Minibinder design against a Bacteroidota AbiEii/AbiGii family protein

The target is a nucleotidyl transferase AbiEii/AbiGii toxin family protein from Bacteroidota.

Target sequence: MDRITKLQLAFCSFLIPDDNSGINELLGTKLRALYQRSKGRDLFDLDYARRNMRVNVDEIIHCFTKYIEFATGKRAPTQKEFLLNIEGKATDSNFIGDMEGLLRPEIKFDVAAAFDWLKADVIQKM

Starting binder: MTKLEKLFVKKAKEAVKAAKEGKLKTPEEIFDKLDDLIDIIMYMPPKEAKKFIKKLKKMLDKDAYKILLKKFKFVYKGIDKGFPAFLNQ

In silico complex, binder last:
């Protein structure tokens, strides 16, 4: 790695306060990634974390808001805009297929349950 | 190096090349490259990730290294085995 790689990685620090829980910061950028790219792994990571870890949805949304506004230069999406974005992905075979071959055999991913949780517990608080 | 470590270095070199060529002009383009790197680190078993981040110390300035370590160290705080992706190591 050289100076340019160091500068790109240091860019992350501008967006994320150092004194918060690291998992909620990570999930905030995963929620941003879920919105901005079409990869089912982002939904999986969010659902896995809420099932297996103590997470704070208010902090996740706070971090998401800072990340997405910086990334786009625009206000964070409304609840309705996020729902519309997710509904498009729920029918996208590339989104759903992203997890094929990535998970250990013993790990199950229930996409419908993950979307239901995201809508009820995260998007509703936007 | 492991398969995931090799992939990280490859993706990091690609990101550096794009930056040098002036191709990463917007925050969105920068996040696109960072998302790939986060994916790889996040799916390493915690022991491997910790060792790999230490190897990166010589390759990064001190401020970049501290930020990277802080972010990924906290990810493993509540998980014994890391996130369960990348079935074929």
């Amino acid at each position: 790695m050289d100076r340019i790689t160091k500068l790109q990685l240091a860019f992350c620090s501008f967006l994320i306060p150092d004194d918060n829980s690291g998992i909620n910061e990570l999930l905030g950028t995963k929620l941003r990634a879920l919105y901005q790219r079409s990869k089912g792994r982002d939904l999986f990571d969010l659902d896995y974390a809420r099932r297996n870890m103590r997470v704070n949805v208010d902090e996740i949304i706070h971090c998401f808001t800072k990340y997405i506004e910086f990334a786009t230069g625009k206000r964070a999406p409304t609840q309705k805009e996020f729902l519309l974005n997710i509904e498009g992905k729920a029918t996208d075979s590339n989104f759903i297929g992203d997890m094929e071959g990535l998970l250990r055999p013993e790990i199950k991913f229930d996409v419908a349950a993950a979307f239901d949780w995201l809508k009820a517990d995260v998007i509703q608080k936007m | 190096m492991t398969k995931l470590e090799k992939l990280f270095v490859k993706k990091a070199k690609e990101a550096v090349k794009a930056a040098k060529e002036g191709k990463l002009k917007t925050p969105e383009e920068i996040f696109d490259k960072l998302d790939d790197l986060i994916d790889i680190i996040m799916y390493m078993p915690p022991k491997e990730a910790k060792k790999f981040i230490k190897k990166l110390k010589k390759m990064l300035d001190k401020d970049a290294y501290k930020i990277l370590l802080k972010k990924f160290k906290f990810v493993y705080k509540g998980i014994d085995k890391g996130f369960p992706a990348f079935l074929n190591q």

However plausible they look, all structures and binding effects here are computed, not measured.

Candidate 1. The swaps are I30M and K70F, at binder positions with no consistent target contact. Predicted affinity is about unchanged, so the starting design remains the parent. The binder shifts and M30 reaches target K6, to no evident benefit, while F70 finds no partner.

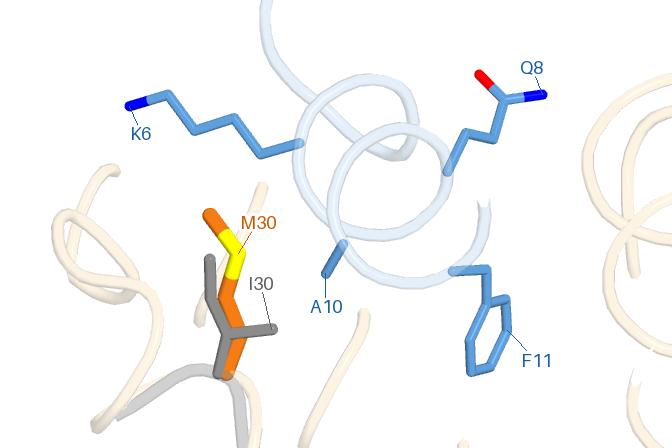
I30M near target K6, Q8, A10 and F11, with the old side chain gray, the new one orange and target residues blue. Each close-up shows one of several predicted models, with close polar atoms joined by dashes; the text goes by what most predictions agree on, which may be fewer bonds.

Candidate 2. D35L replaces an aspartate that forms a salt bridge with target R32 and rests against R37. F83N replaces a ring lying on target D45, A49 and M53. The pair underperforms in silico. In a shifted pose, L35 touches target T29 and R37 but cannot pair with R32, and N83 loses its contacts. Either loss could be responsible.

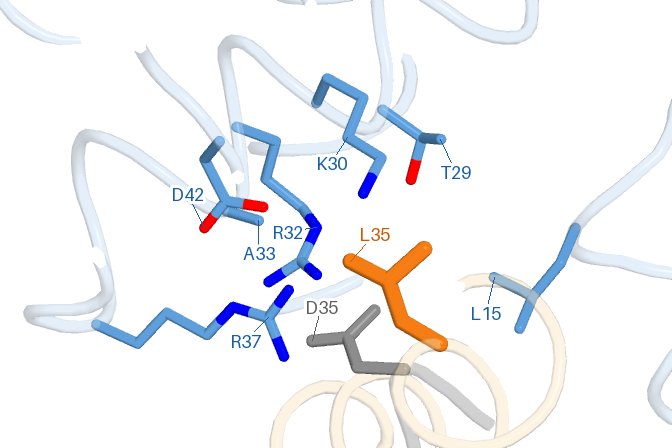
D35L among target T29, K30, R32, A33 and R37.

Candidate 3. F31N changes a helix 2 ring that sits against target R32, Y67, F70 and A71, while L60M changes a loop residue with no regular partner. Predicted binding is weaker. The binder moves, N31 only grazes target C12, L15 and R32, and M60 stays unengaged. A small amide probably cannot replace the ring's broad nonpolar surface.

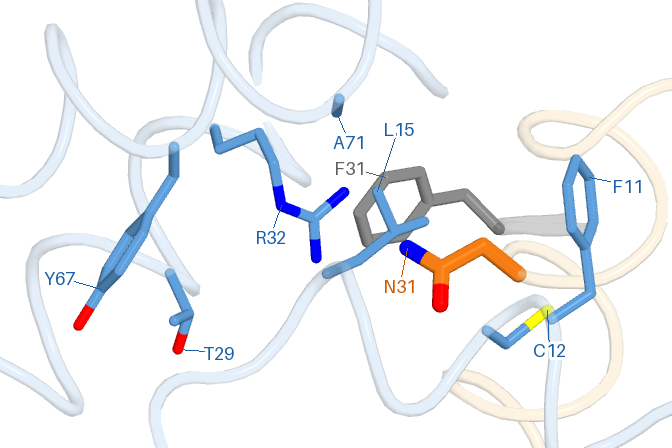
F31N near target C12, L15, R32, Y67 and A71.

Candidate 4. M42K alters a methionine against target L26, K30 and D45, and F86Y alters a ring that just brushes target L102. This is expected to hurt. K42 gains a salt bridge with target D45 but leaves L26, and Y86 meets target P17 as the pose changes. The new charge pair may not repay the lost hydrophobic contact, especially beside the positive target K30.

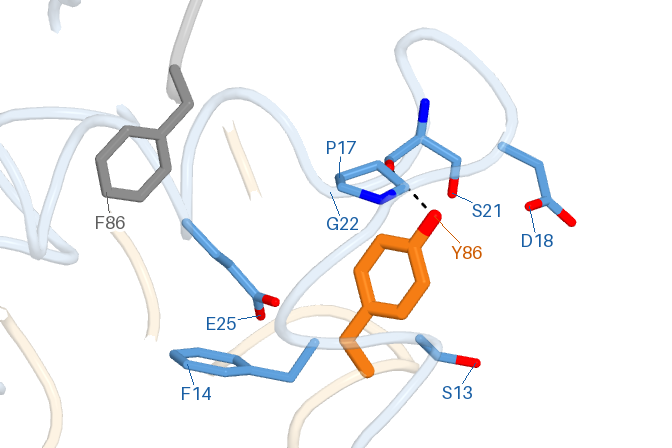
F86Y near target S13, F14, P17 and D18, with the old binder overlaid on the new pose.

Candidate 5. V16Q, at a valine touching target I4, comes with D35L, at the partner of target R32 and R37. Predicted affinity falls. Q16 loses its contact, and L35 again lies on target T29 and R37 in a shifted pose. Binder D32 takes over the pairing with target R32, apparently without making up for the losses.

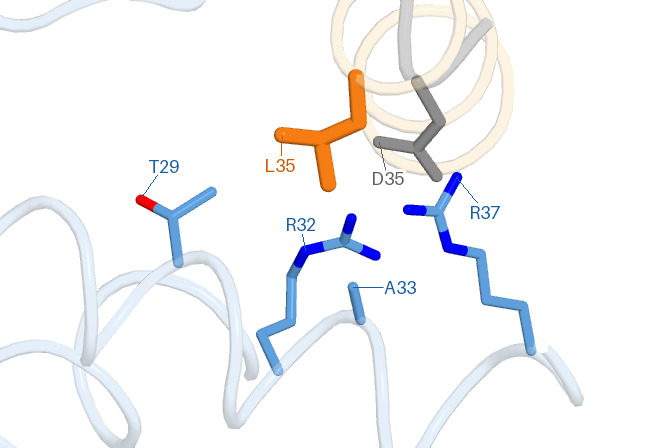
D35L beside target T29, R32, A33 and R37.

Candidate 6. G78Q adds a side chain where there is no lasting contact, and L87K replaces a leucine against target L102. The candidate performs about like the parent in silico and is not kept. Q78 reaches target I23, and K87 makes a hydrogen bond with L102 through the two backbones. Position 87 seems not to need a hydrophobic side chain.

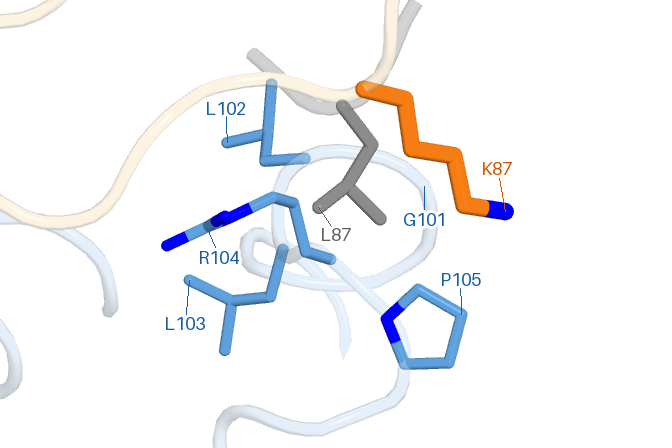
L87K beside target G101, L102, L103 and R104.

Candidate 7. K71E reverses the charge of a lysine that touches target C12 and hydrogen-bonds to its backbone. L87F enlarges the residue against target L102. The result is expected to be a stronger binder and becomes the parent, carrying both swaps forward. E71 still touches C12, without the hydrogen bond, and F87 stays on L102. The binder repositions and its F31 gains target F11, so a better overall fit may be the reason.

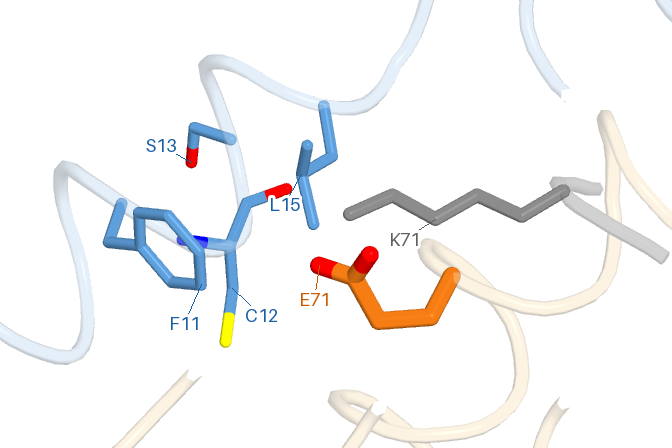
K71E near target F11, C12, S13 and L15, with the old binder overlaid on the new pose.

Candidate 8. D35M changes the residue paired with target R32, and P84I changes a loop proline resting on target Y48. Predicted affinity falls sharply, and no reliable bound arrangement emerges. Losing the salt bridge, the proline's restraint on the loop, or both could explain it.

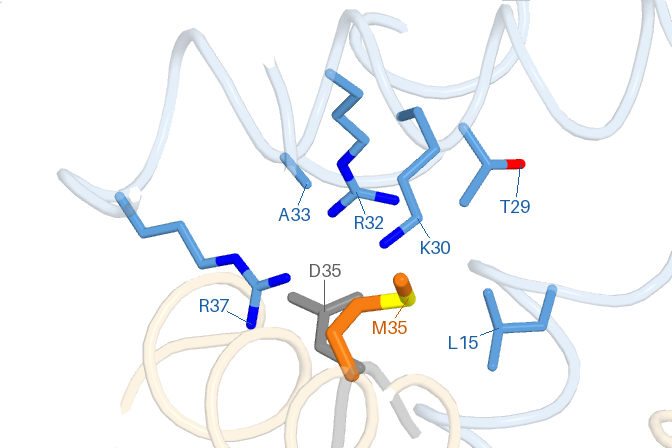
D35M near target T29, K30, R32 and R37.

Candidate 9. L24Y is at a loop position without a stable contact, and F83L trims a ring now lying on target I23, D45, Y48, A49 and M53. Predicted binding hardly changes, and the parent stays. Y24 remains unengaged, while L83 settles against target L26 and M53. This suggests that position 83 can be hydrophobic without being aromatic.

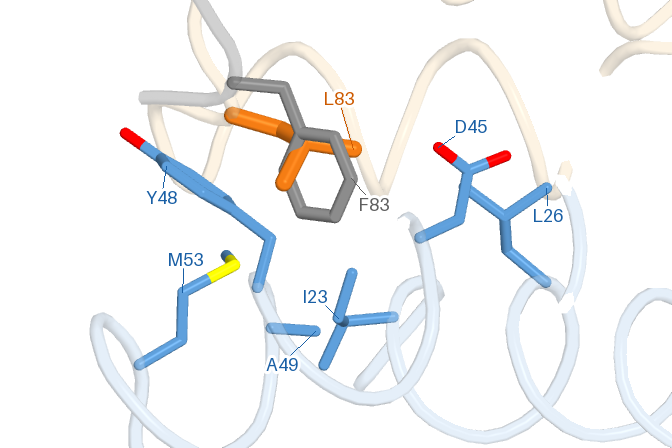
F83L among target I23, L26, D45, Y48, A49 and M53.

Candidate 10. F31Q replaces the ring against target F11, L15, R32, Y67 and A71. K77Y replaces a lysine that hydrogen-bonds to target N20 and touches G22. This one badly underperforms in silico, with no dependable placement on the target. A polar residue at 31 is again a suspect, though K77Y may contribute.

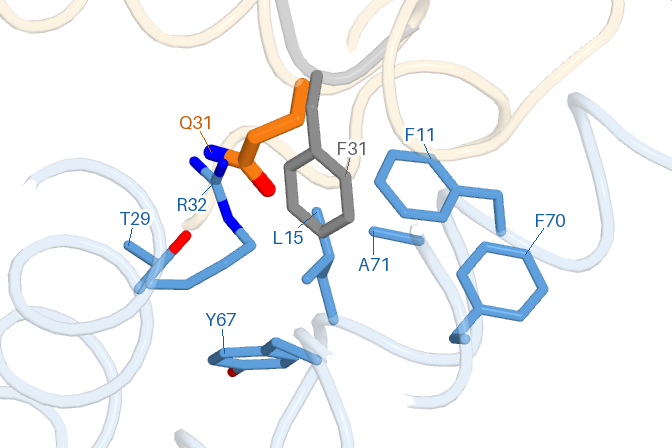
F31Q near target F11, L15, R32, Y67 and A71, with the variant overlaid on the parent's pose.

Candidate 11. D35S shortens the partner of target R32, and A85Q changes an alanine with a backbone hydrogen bond to target R104. Predicted binding is much weaker. The pose shifts, S35 hydrogen-bonds to R32, and Q85 loses touch with the target. A neutral hydroxyl may be a poor substitute for a carboxylate, but the loop also gives up a contact.

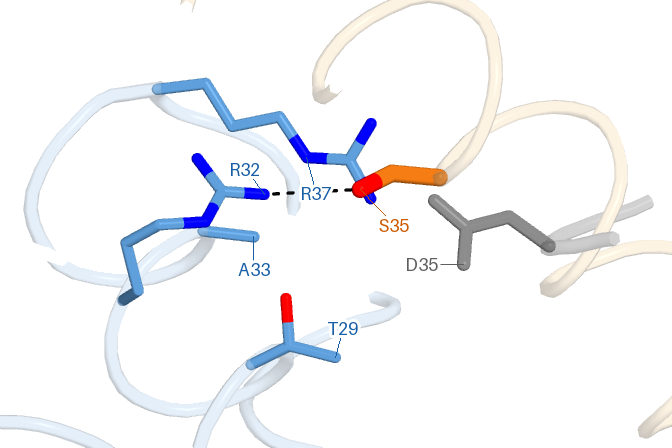
D35S beside target T29, R32, A33 and R37.

Candidate 12. V9I in helix 1 and E48R in helix 3 both change residues with no persistent target contact. The pair outperforms the parent by a wide margin in silico, and both swaps pass into the new parent. Neither new side chain engages the target. Elsewhere, binder E28, D39 and I79 gain contacts with target T72, R41 and M53, respectively. The effect may run through the binder's own fold, but the contacts don't establish why.

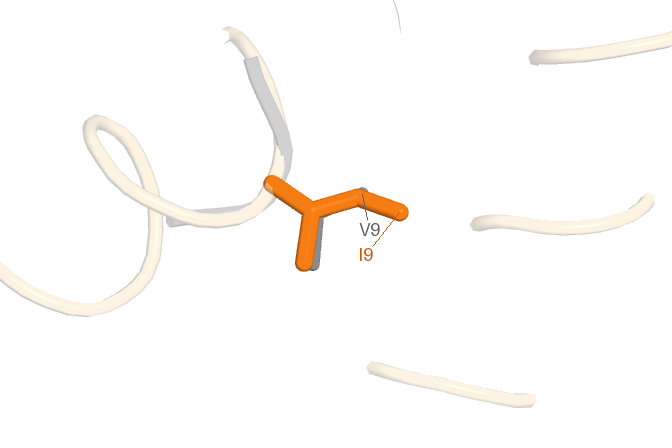
V9I with the old binder overlaid on the new pose and no target residue near enough to draw.

Candidate 13. D39N neutralizes an aspartate that forms salt bridges with target K30, R37 and R41, close to the acidic D42 and D45. F83K puts a charge in place of the ring on target D45, Y48 and A49. This is expected to hurt greatly, and the binder cannot be placed reliably. Any relief from the nearby acids is probably outweighed by lost charge pairing or lost packing.

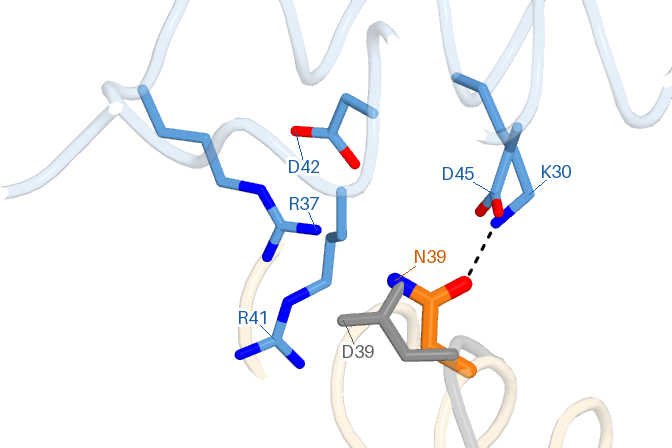
D39N among target K30, R37, R41, D42 and D45.

Candidate 14. D35G removes the side chain facing target R32 and R37, and F74S shrinks a helix 4 ring against target I16, E25, L26 and T29. Predicted affinity drops steeply, leaving no trustworthy pose. Both swaps strip away interface, and glycine may also loosen helix 2.

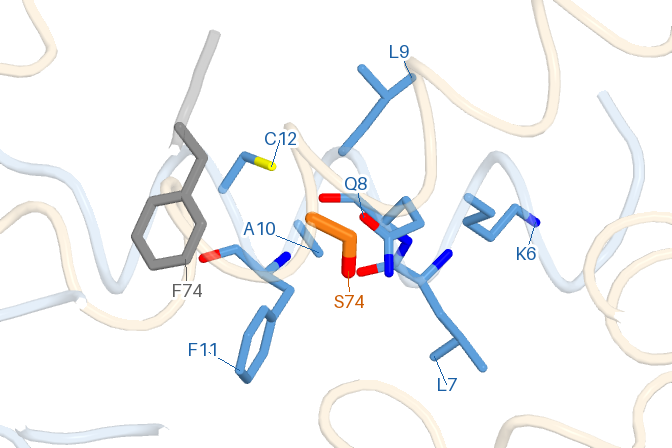
F74S near target K6 through C12, with the variant overlaid on the parent's pose.

Candidate 15. F74P changes that same ring, and F86Y adds a hydroxyl to one now nestled against target F44, M99, L102 and L103. The candidate is expected to be a far weaker binder. Y86 keeps F44 and L103 and hydrogen-bonds to target D45, but P74 has no regular contact and the binder shifts. Proline likely disturbs helix 4 as well as removing the ring, though F86Y cannot be cleared.

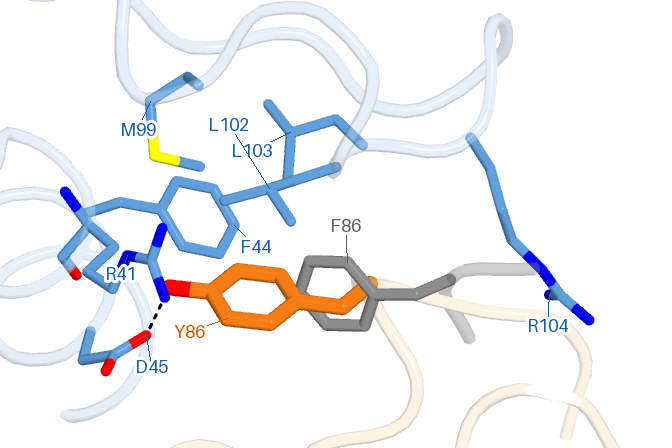
F86Y among target F44, D45, M99, L102 and L103.

Candidate 16. F31T replaces the ring on target R32, Y67, F70 and A71, and I67S replaces an isoleucine on target I4, T5 and Q8. Predicted binding weakens. T31 touches only target F11, and S67 no longer engages. Both side chains are probably too small and polar to cover these helical surfaces.

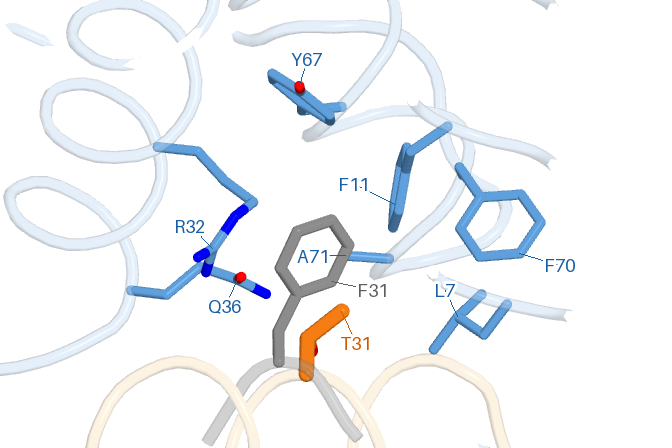
F31T near target F11, R32, Y67, F70 and A71.

Candidate 17. G78W enlarges a glycine that skims target G22, I23 and M53, while F83N removes the ring on target D45, Y48 and A49. Predicted affinity falls a long way. W78 covers the ring's former site plus target I23, L26 and M53, and N83 merely brushes target R104. Binder D36 also loses its salt bridge with target R37. Filling the site from another position may strain the surrounding fit.

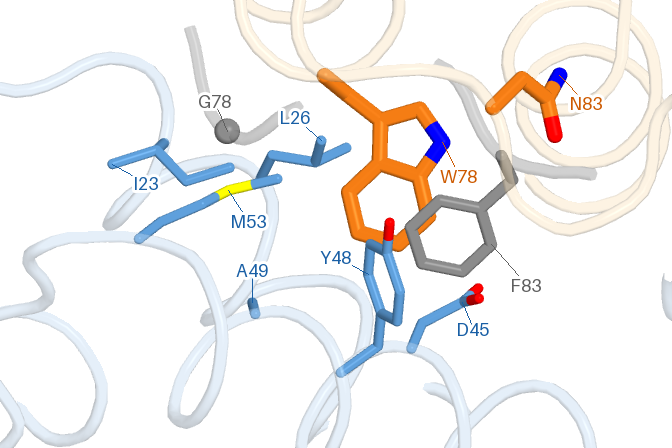
G78W and F83N near target I23, L26, D45, Y48, A49 and M53, with the old binder overlaid on the new pose.

Candidate 18. K77F changes a lysine against target G22, and Q89E makes an acid of the terminal residue, which lightly touches target R104. The pair underperforms heavily in silico. F77 keeps G22, E89 finds no partner, and the pose shifts, parting binder D36 from target R37 and binder M42 from target D45. The local contacts do little to explain so large a drop.

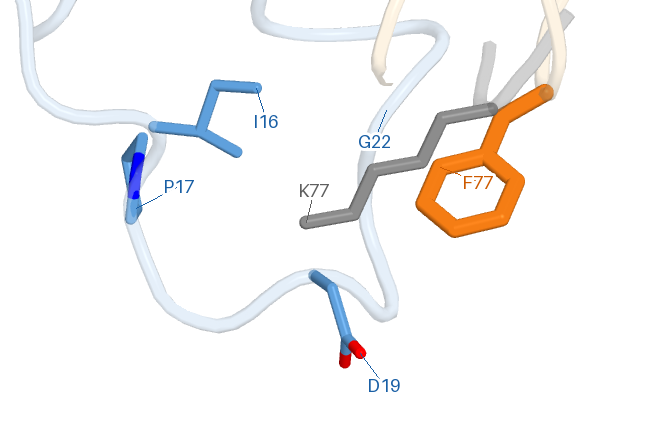
K77F near target I16, P17, D19 and G22.

Candidate 19. A19E changes an alanine at the edge of target I4, and D39G removes the partner of target K30, R37 and R41. Predicted binding is far weaker. The binder moves, E19 makes no lasting contact, and G39 only grazes K30. As with D39N, leaving that basic cluster without its partner is a likely cause.

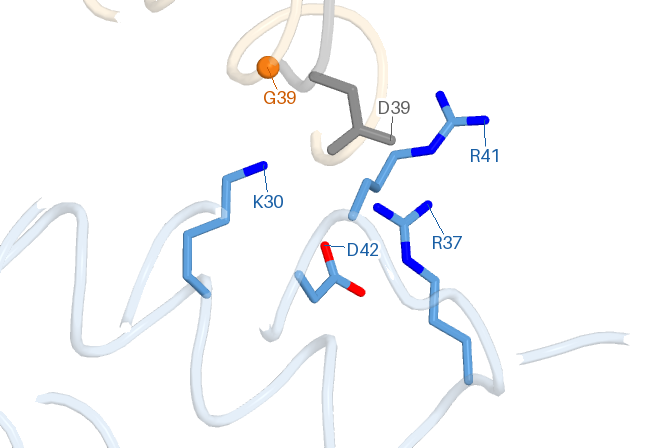
D39G near target K30, R37, R41 and D42.

The best design overall is candidate 12, which carries V9I, E48R, K71E and L87F. It is expected to be a much stronger binder than the start, and its interface is modelled with confidence.

Final binder: MTKLEKLFIKKAKEAVKAAKEGKLKTPEEIFDKLDDLIDIIMYMPPKRAKKFIKKLKKMLDKDAYKILLKEFKFVYKGIDKGFPAFFNQ

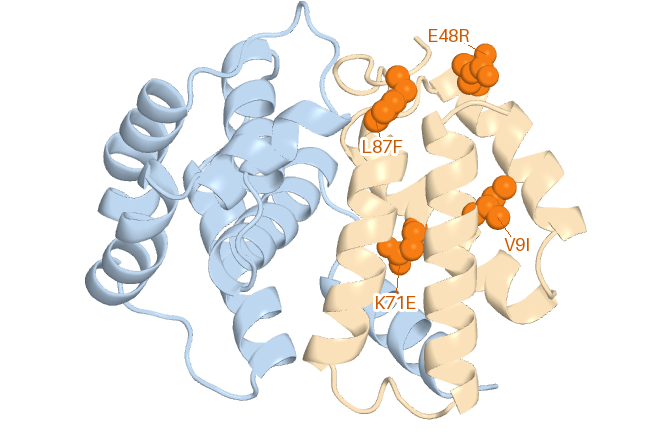
The final complex, with the target pale blue, the binder pale orange and side chains that differ from the start shown as orange spheres.

The predictions favor a binder that presents acids to the target's basic residues and hydrophobic side chains around them. Every candidate has two swaps, so the case for each position is an inference. On helix 2, keep D35 facing target R32 and D39 facing target K30, R37 and R41, supported by binder D36 near target R37 and K39. Every candidate that neutralizes 35 or 39 fares worse in silico.

For packing, the predictions favor a large nonpolar residue at binder 31 against target Y67, F70 and A71, and another at 74 against target I16, L26 and T29. Position 83, near target Y48 and A49, appears to accept phenylalanine or leucine. Binder M42 on target L26, I67 on target I4 and F86 on target F44, M99, L102 and L103 are also worth keeping, while 87 looks more permissive.

Avoid small or polar replacements at those packing sites, proline or glycine swaps within the contacting helices, and counting on a new contact to repay a lost one. Positions away from the interface deserve attention too, since the large predicted gain comes with swaps that make no steady target contact.